# Side-chain swaps in a nanobody against a lipoprotein antigen

The target was a lipoprotein antigen from Actinomycetota.

Target sequence, possibly a single domain: MNIRIVLLAAASAAALTACGSQEPALGTRTAQVSVNGQQTAKIPVECSQAGWTWLISDFGEKTPGFSASVSTGDNVAAHSVEIRDLEGFTGAFWEGTVGDGKAVINDSIIKITGTAKGSFADNPTEAAEAKYEITTTC

Starting nanobody, numbered sequentially along the chain: EVQLVESGGGLVQPGGSLRLSCAASGFTISSHYMSWVRQAPGKGLEWIGRIDTKGDLEYNPSLQSLVTISRDNSKNTLYLQMNSLRAEDTATYYCAREFGDKFAFEVWGQGTTVTVSS

Co-folded model of the target and the binder:
């Protein structure tokens, strides 16, 4: 009765409790995010896999931060990107709904590009779009 | 403290209906944009729809004929009614609180699993 796949969900919950340094530990996966060409420092990420899909997050719902979901395998595609106060921008891409996204995988590097809908912190009541690029080695 | 708890998932036959609940605690649900998101096995996250602070609804166009979102402010609870369910609607369903109206989420529930199978 113990141990179901819930332990994988617990790993996501552990990302919620990530506190501390932005410096990644040795062996930690990282990503870089650009918003309208302004690139972040390397962000430590957790890459969780469910079937053909990777969930890429900076250890949960931290702000500033991001999350993304992509399919791998024969049909590489981006399904969502959330940007939370990166380069002053908060917004999202959700497949079929808002923004856009494409994903490619070359030599174990995942690159996600597109346009997110949201706003910038210095003008938060004005709807805006931002071009984003996420690069990671999940 | 701040928490979202989904319930109402389970096994349902194709063509059936199911209502999911999302009980909120630690905040007033009507003061936020609230969303439903799902993830089918082996698939990416798919945004379903939202209700804003005025009670106005917005849906993913590909799903809007299958789902209805509602909110009971007296119970601090969000609902997702799903009808005419198909095998591809098998997924874990999450409710989430938005950062304002940005389609980015600051609080997620743990999800409830719906399985559509005969």
């Amino acid at each position: 009765m113990n141990i179901r796949i819930v332990l994988l969900a617990a790993a996501s919950a552990a990302a919620l409790t990530a506190c501390g340094s932005q410096e990644p530990a040795l062996g930690t996966r990282t990503a870089q995010v650009s918003v309208n060409g302004q690139q972040t420092a390397k962000i430590p990420v957790e890459c969780s896999q469910a079937g053909w899909t990777w969930l890429i997050s900076d250890f949960g719902e931290k702000t500033p931060g991001f999350s993304a979901s992509v399919s791998t395998g024969d049909n590489v595609a981006a399904h969502s990107v959330e940007i939370r106060d990166l380069e002053g921008f908060t917004g999202a891409f959700w497949e079929g709904t808002v923004g856009d996204g494409k994903a490619v995988i070359n030599d174990s590097i995942i690159k996600i590009t597109g346009t997110a809908k949201g706003s910038f912190a210095d003008n938060p009541t004005e709807a805006a779009e931002a071009k984003y690029e996420i690069t990671t080695t999940c | 403290e701040v928490q979202l708890v989904e319930s109402g998932g389970g096994l349902v036959q194709p063509g059936g209906s199911l209502r999911l609940s999302c009980a909120a605690s630690g905040f007033t649900i009507s003061s936020h944009y609230m969303s439903w998101v799902r993830q089918a096995p082996g698939k990416g996250l798919e945004w379903i729809g939202r209700i804003d602070t005025k009670g106005d609804l917005e849906y993913n166009p590909s799903l809007q004929s299958l789902v209805t979102i509602s909110r009971d402010n007296s119970k601090n609870t969000l609902y997702l009614q799903m009808n005419s369910l198909r095998a591809e609607d098998t997924a874990t369903y999450y409710c989430a609180r938005e950062f304002g109206d940005k389609f980015a989420f600051e609080v997620w529930g743990q999800g409830t699993t719906v399985t559509v199978s005969s």

Every structure and outcome here was computed rather than measured, with each swap judged by comparing predicted interfaces.

## Step 1: F103M

The F103M variant was predicted to bind less tightly than the starting design, which remained the incumbent. In the binder's CDR3 loop, F103 had rested against target W94 and V98 and made a backbone hydrogen bond to W94. With methionine there was no reliable placement of the binder, suggesting that a flexible hydrophobic chain could not stand in for the flat ring.

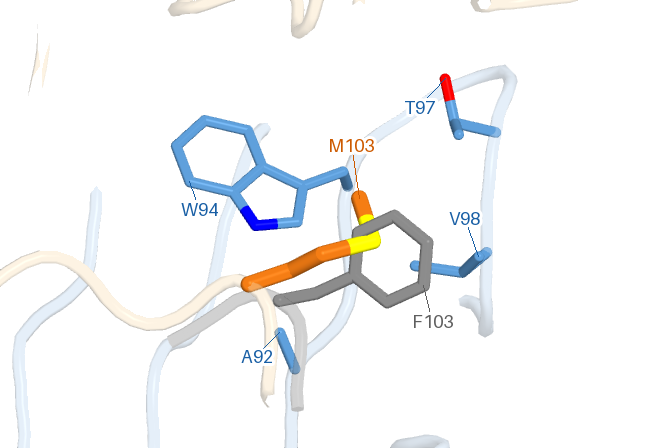
F103M beside target A92, W94, T97 and V98, with the old side chain gray, the new one orange and target residues blue. The close-ups each come from a single predicted structure, whose polar contacts are dashed; only those that persist from model to model count as bonds in the text.

## Step 2: F103Y

The bottom line on F103Y was greatly improved predicted binding, and it became the incumbent. Tyrosine kept the backbone hydrogen bond to target W94 and the contact with V98, though it no longer packed against W94. Elsewhere, binder F99 gained a contact with target T63. The added hydroxyl had no evident partner, so these contacts did not fully explain so large a gain.

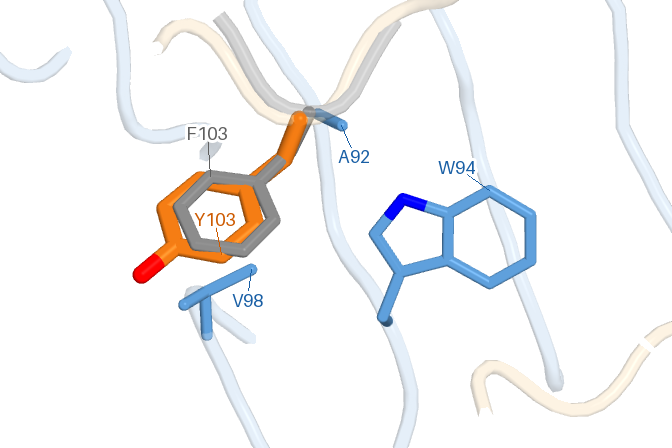
F103Y with target A92, W94 and V98.

## Step 3: Y103L

Between the incumbent and the Y103L variant, the better predicted binder was the incumbent, by far. Leucine might have been expected to suit the hydrophobic target V98, where tyrosine had rested, but no convincing complex emerged. As with methionine, hydrophobicity alone seemed insufficient.

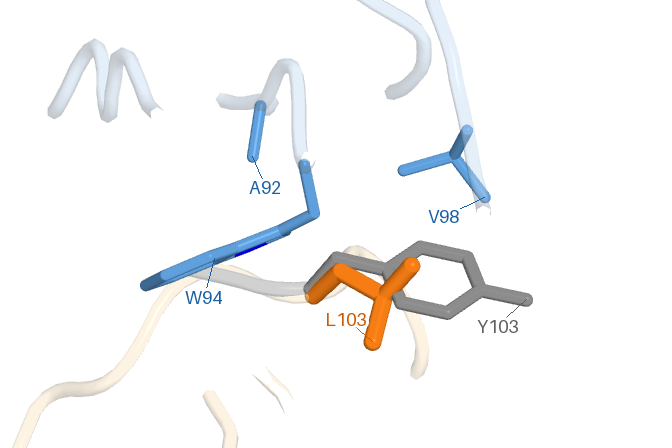
Y103L laid onto the incumbent's pose, with target A92, W94 and V98.

## Step 4: F99Y

Predicted affinity after F99Y turned out essentially unchanged, and phenylalanine stayed. This CDR3 residue had lain against target T63, R84 and T90. Tyrosine preserved the packing on R84 and T90 and exchanged the T63 contact for a hydrogen bond. That bond apparently bought little, perhaps because both partners could bond to water just as well.

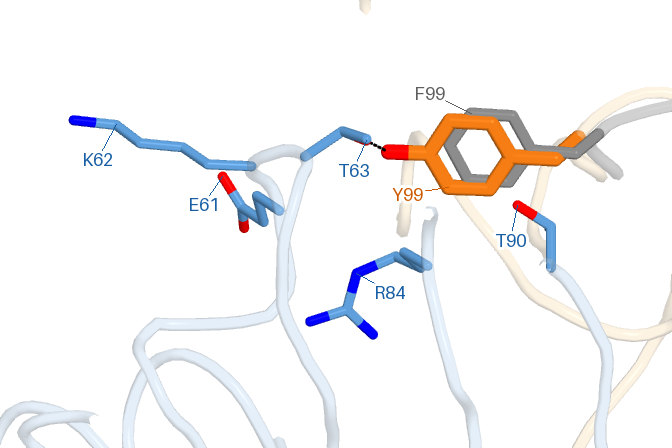
F99Y among target E61, K62, T63, R84 and T90.

## Step 5: A104N

The computed verdict on A104N was a heavy loss. In CDR3, A104 had only grazed target E82, I83, T90, G91 and A92, and the asparagine variant could not be placed with any certainty. Light contacts can signal either spare room or a close fit. Here I suspected a close fit, although the amide's polarity could also have been responsible.

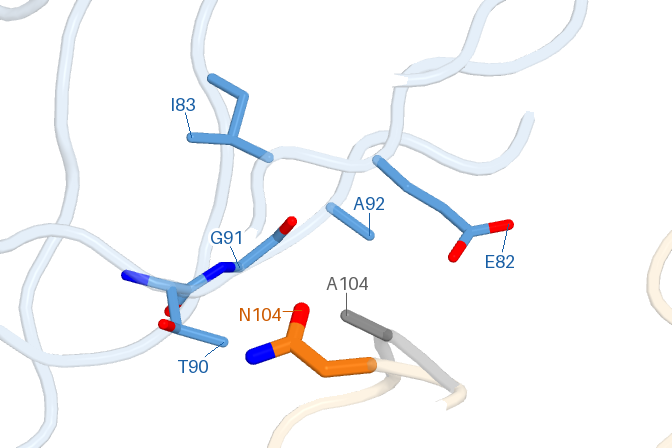
A104N laid onto the incumbent's pose, with target E82, I83, T90, G91 and A92.

## Step 6: A104L

The A104L variant was expected to bind far less tightly than the incumbent. Leucine put a nonpolar group of roughly asparagine's size where alanine had brushed the target's strands, and it too left the binding mode unresolved. That pointed to bulk as the likelier problem.

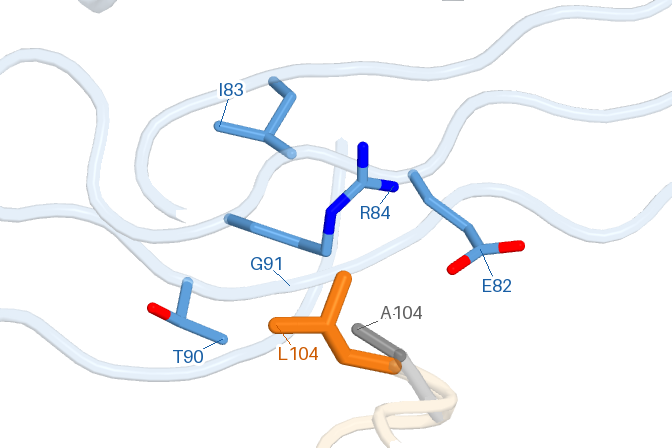
A104L superimposed on the incumbent's pose, with target E82, I83, R84, T90 and G91.

## Step 7: K102R

For K102R, the upshot was poorer predicted binding. The CDR3 lysine had run along target T90, G118 and S119 and hydrogen-bonded to the backbone of P124. Arginine kept T90 and bonded to S119, but gave up G118 and P124, while binder F99 lost touch with target T63. With the charge conserved, the broader guanidinium group may simply have fitted this target loop less well.

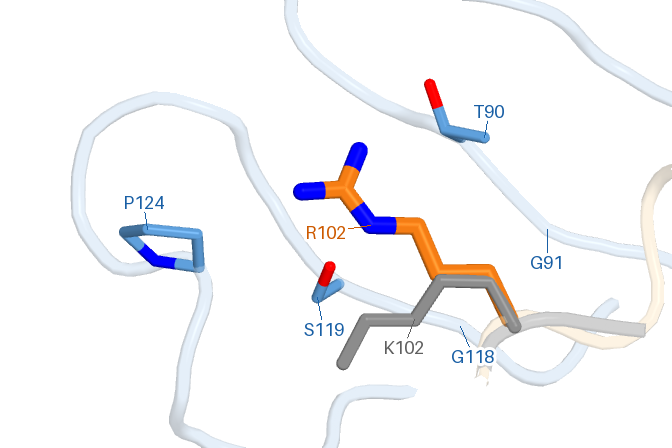
K102R with target T90, G91, G118, S119 and P124.

## Step 8: Y103R

Of the incumbent and the Y103R variant, the predictions strongly preferred the incumbent. The binder adopted a different pose, in which R103 made a backbone hydrogen bond to target E61 in place of tyrosine's contacts with W94 and V98. A long, charged side chain presumably sat badly on that hydrophobic patch.

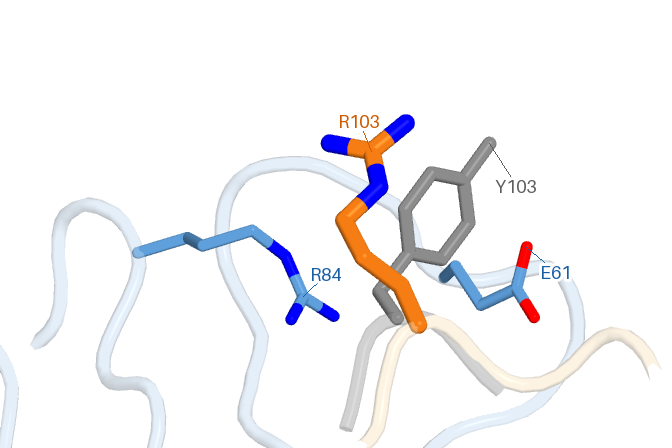
Y103R with target E61 and R84, the old binder laid onto the new pose.

## Step 9: K102E

Modelled affinity following K102E came out lower. Glutamate still touched target T90 and G118 and formed a hydrogen bond to S119, but a carboxylate cannot donate to a backbone carbonyl, and the P124 bond disappeared. Arginine had lost the same bond despite its opposite charge, which suggested that lysine's reach to P124 mattered more than charge alone.

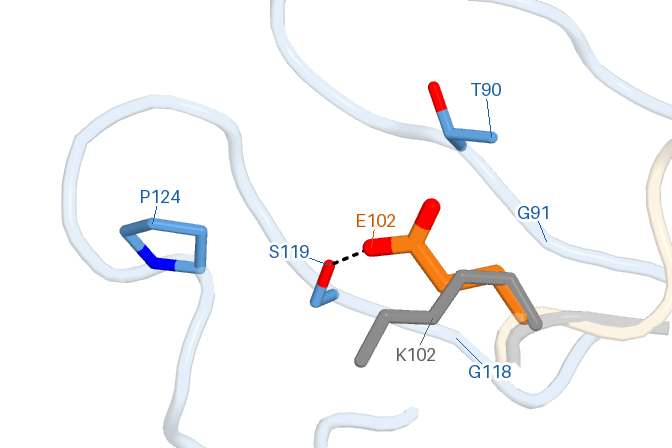
K102E beside target T90, G91, G118, S119 and P124.

## Step 10: F99H

F99H was judged a loss in predicted binding. Histidine retained phenylalanine's packing against target T63, R84 and T90 and even added a hydrogen bond to T63, so the contacts did not account for the result. One possibility was that the more polar ring cost more to strip of water.

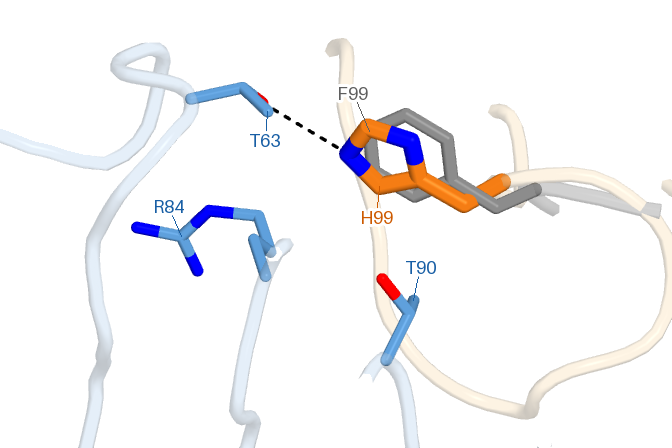
F99H with target T63, R84 and T90.

## Step 11: F99T

The F99T variant was predicted to hold the target much more weakly than the incumbent did. No dependable pose was found. Threonine is short, branched and partly polar, and probably could not supply the nonpolar surface that phenylalanine had presented to target R84 and T90.

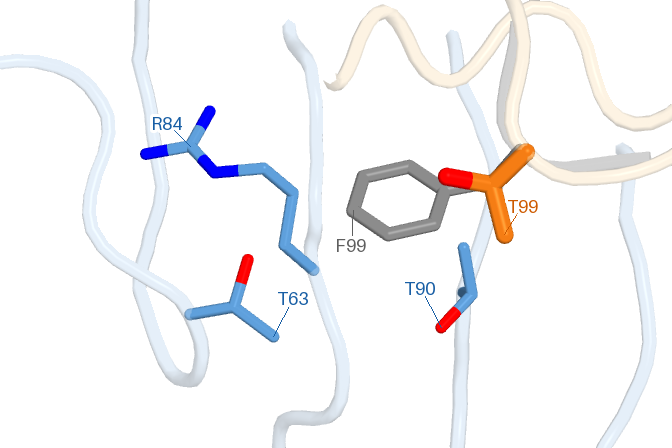
F99T laid onto the incumbent's pose, with target T63, R84 and T90.

## Step 12: Y103H

The bottom line on Y103H was much poorer computed binding. Where tyrosine had lain against target V98 with its backbone bonded to W94, histidine gave no trustworthy arrangement to inspect. Aromatic character alone was apparently not enough when the ring was smaller and more polar.

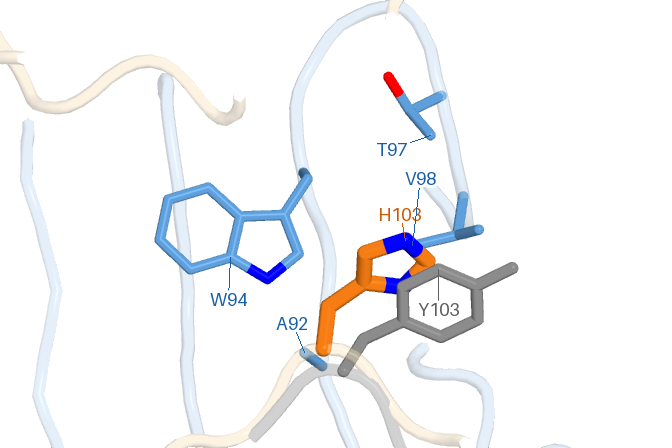
Y103H superimposed on the incumbent's pose, with target A92, W94, T97 and V98.

## Step 13: Y103G

Set against the Y103G variant, the incumbent was the better predicted binder by a wide margin. Glycine could in principle have kept the backbone hydrogen bond to target W94, yet the complex was left undefined. It offered nothing to cover target V98 and may also have loosened CDR3.

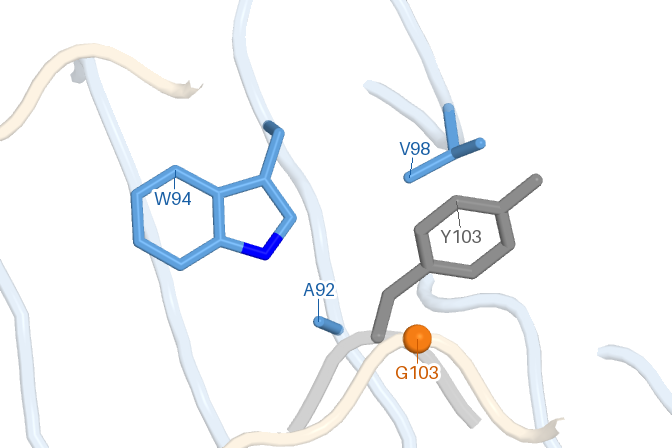
Y103G laid onto the incumbent's pose, with target A92, W94 and V98.

## Step 14: F105K

Expected affinity after F105K turned out about the same, and the swap was not carried forward. In CDR3, F105 had made a backbone hydrogen bond to target E82 and leaned on target W94. Lysine kept both and added packing against E82, while binder A104 came against target G91. Lysine's methylene chain could plausibly replace the ring against the indole, so this position did not appear to need an aromatic residue.

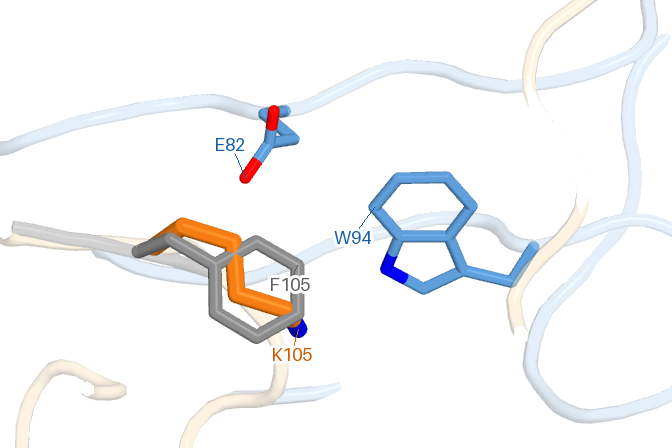
F105K with target E82 and W94.

## Step 15: F99L

The verdict on F99L was a predicted gain, and it joined F103Y in the incumbent. Leucine stayed against target R84 and T90 and let go of T63, showing that contact to be dispensable. Taken with tyrosine, histidine and threonine, this suggested a site that rewarded nonpolar bulk, with leucine perhaps fitting the aliphatic parts of R84 and T90 better than a flat ring.

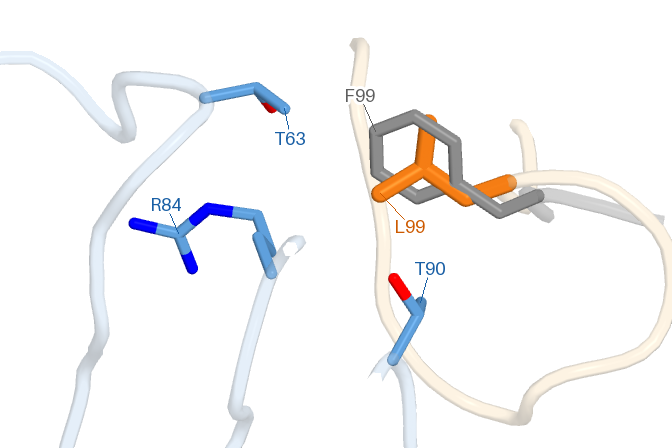
F99L beside target T63, R84 and T90.

## Step 16: A104Q

The A104Q variant was expected to bind far less tightly than the new incumbent. Alanine by now sat directly against target E82, and glutamine left the binder without a credible pose. Its greater flexibility did not seem to offset its size, consistent with the crowding inferred for asparagine and leucine.

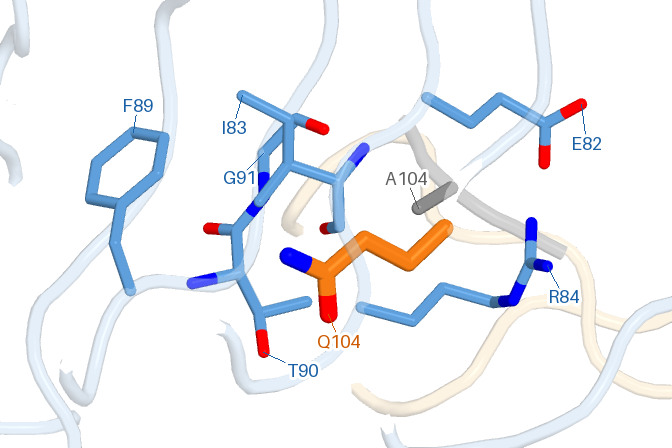
A104Q laid onto the incumbent's pose, with target E82, I83, R84, F89, T90 and G91.

## Step 17: F105M

For F105M, the upshot was improved predicted binding, and the variant became the incumbent. Methionine preserved the backbone hydrogen bond to target E82 and the packing against W94, while binder A104 lost its E82 contact. No new contact explained the gain. A flexible chain may have settled better against the indole, with methionine avoiding the cost of partly burying lysine's charge.

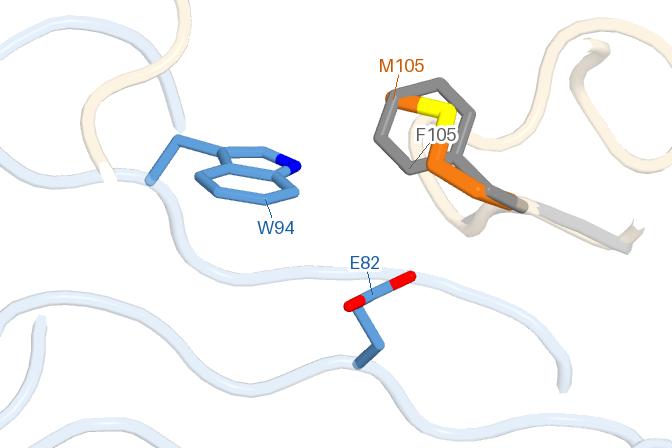
F105M with target E82 and W94.

## Step 18: Y103G

Between the incumbent and Y103G, this time made alongside L99 and M105, the predictions again favored the incumbent by far. Removing the ring that lay against target V98 once more left no reliable complex. The gains at the other CDR3 positions evidently could not compensate for losing tyrosine.

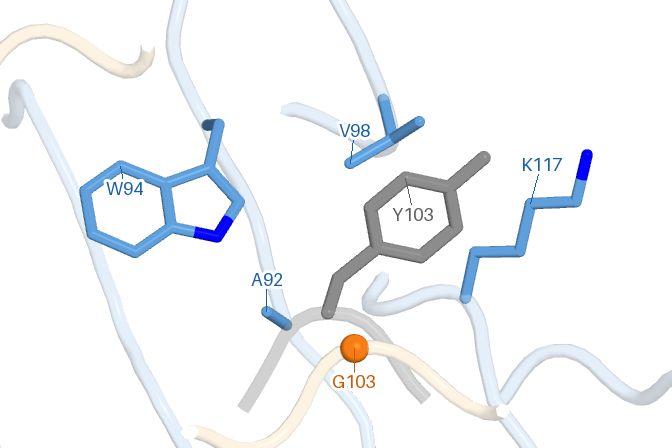
Y103G superimposed on the incumbent's pose, with target A92, W94, V98 and K117.

## F99L+F103Y+F105M

The highest-ranked design carried F99L+F103Y+F105M. It was predicted to bind far better than the starting nanobody, and its interface was modelled with confidence.

Final sequence: EVQLVESGGGLVQPGGSLRLSCAASGFTISSHYMSWVRQAPGKGLEWIGRIDTKGDLEYNPSLQSLVTISRDNSKNTLYLQMNSLRAEDTATYYCARELGDKYAMEVWGQGTTVTVSS

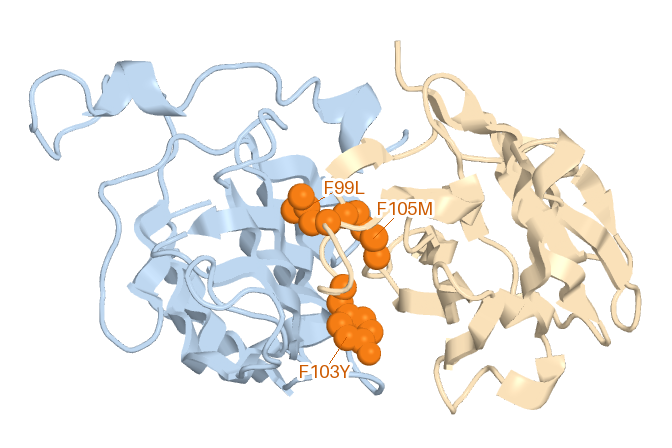
The whole final complex, with the target pale blue, the binder pale orange and the side chains from F99L+F103Y+F105M as orange spheres.

## What this target wanted from a binder

The modelled interface centred on target W94. Binder V37, L45, W47 and M105 packed around it, and the backbone of Y103 hydrogen-bonded to it. The framework also supplied backbone hydrogen bonds from G42 to target T53 and from L45 to target S69, while binder W47 touched target T97 and binder Y94 and Q110 bonded to target N2. These framework positions were never varied, so their preferences remained untested.

Within CDR3, the predictions most strongly favored tyrosine at 103, against target V98, and a small residue at 104, where alanine beat every larger replacement tried. They preferred leucine at 99, as a sizeable nonpolar partner for target R84 and T90, and lysine at 102, within reach of the target's P124 backbone. Position 105 was more forgiving, with methionine ahead of phenylalanine and lysine about level with phenylalanine.

The predictions argued against aliphatic residues, arginine, histidine or glycine at 103, added bulk at 104, histidine or threonine at 99, and arginine or glutamate at 102. New hydrogen bonds to target T63 or S119 did not by themselves raise predicted affinity, which appeared to depend more on matching side-chain size and shape to each site.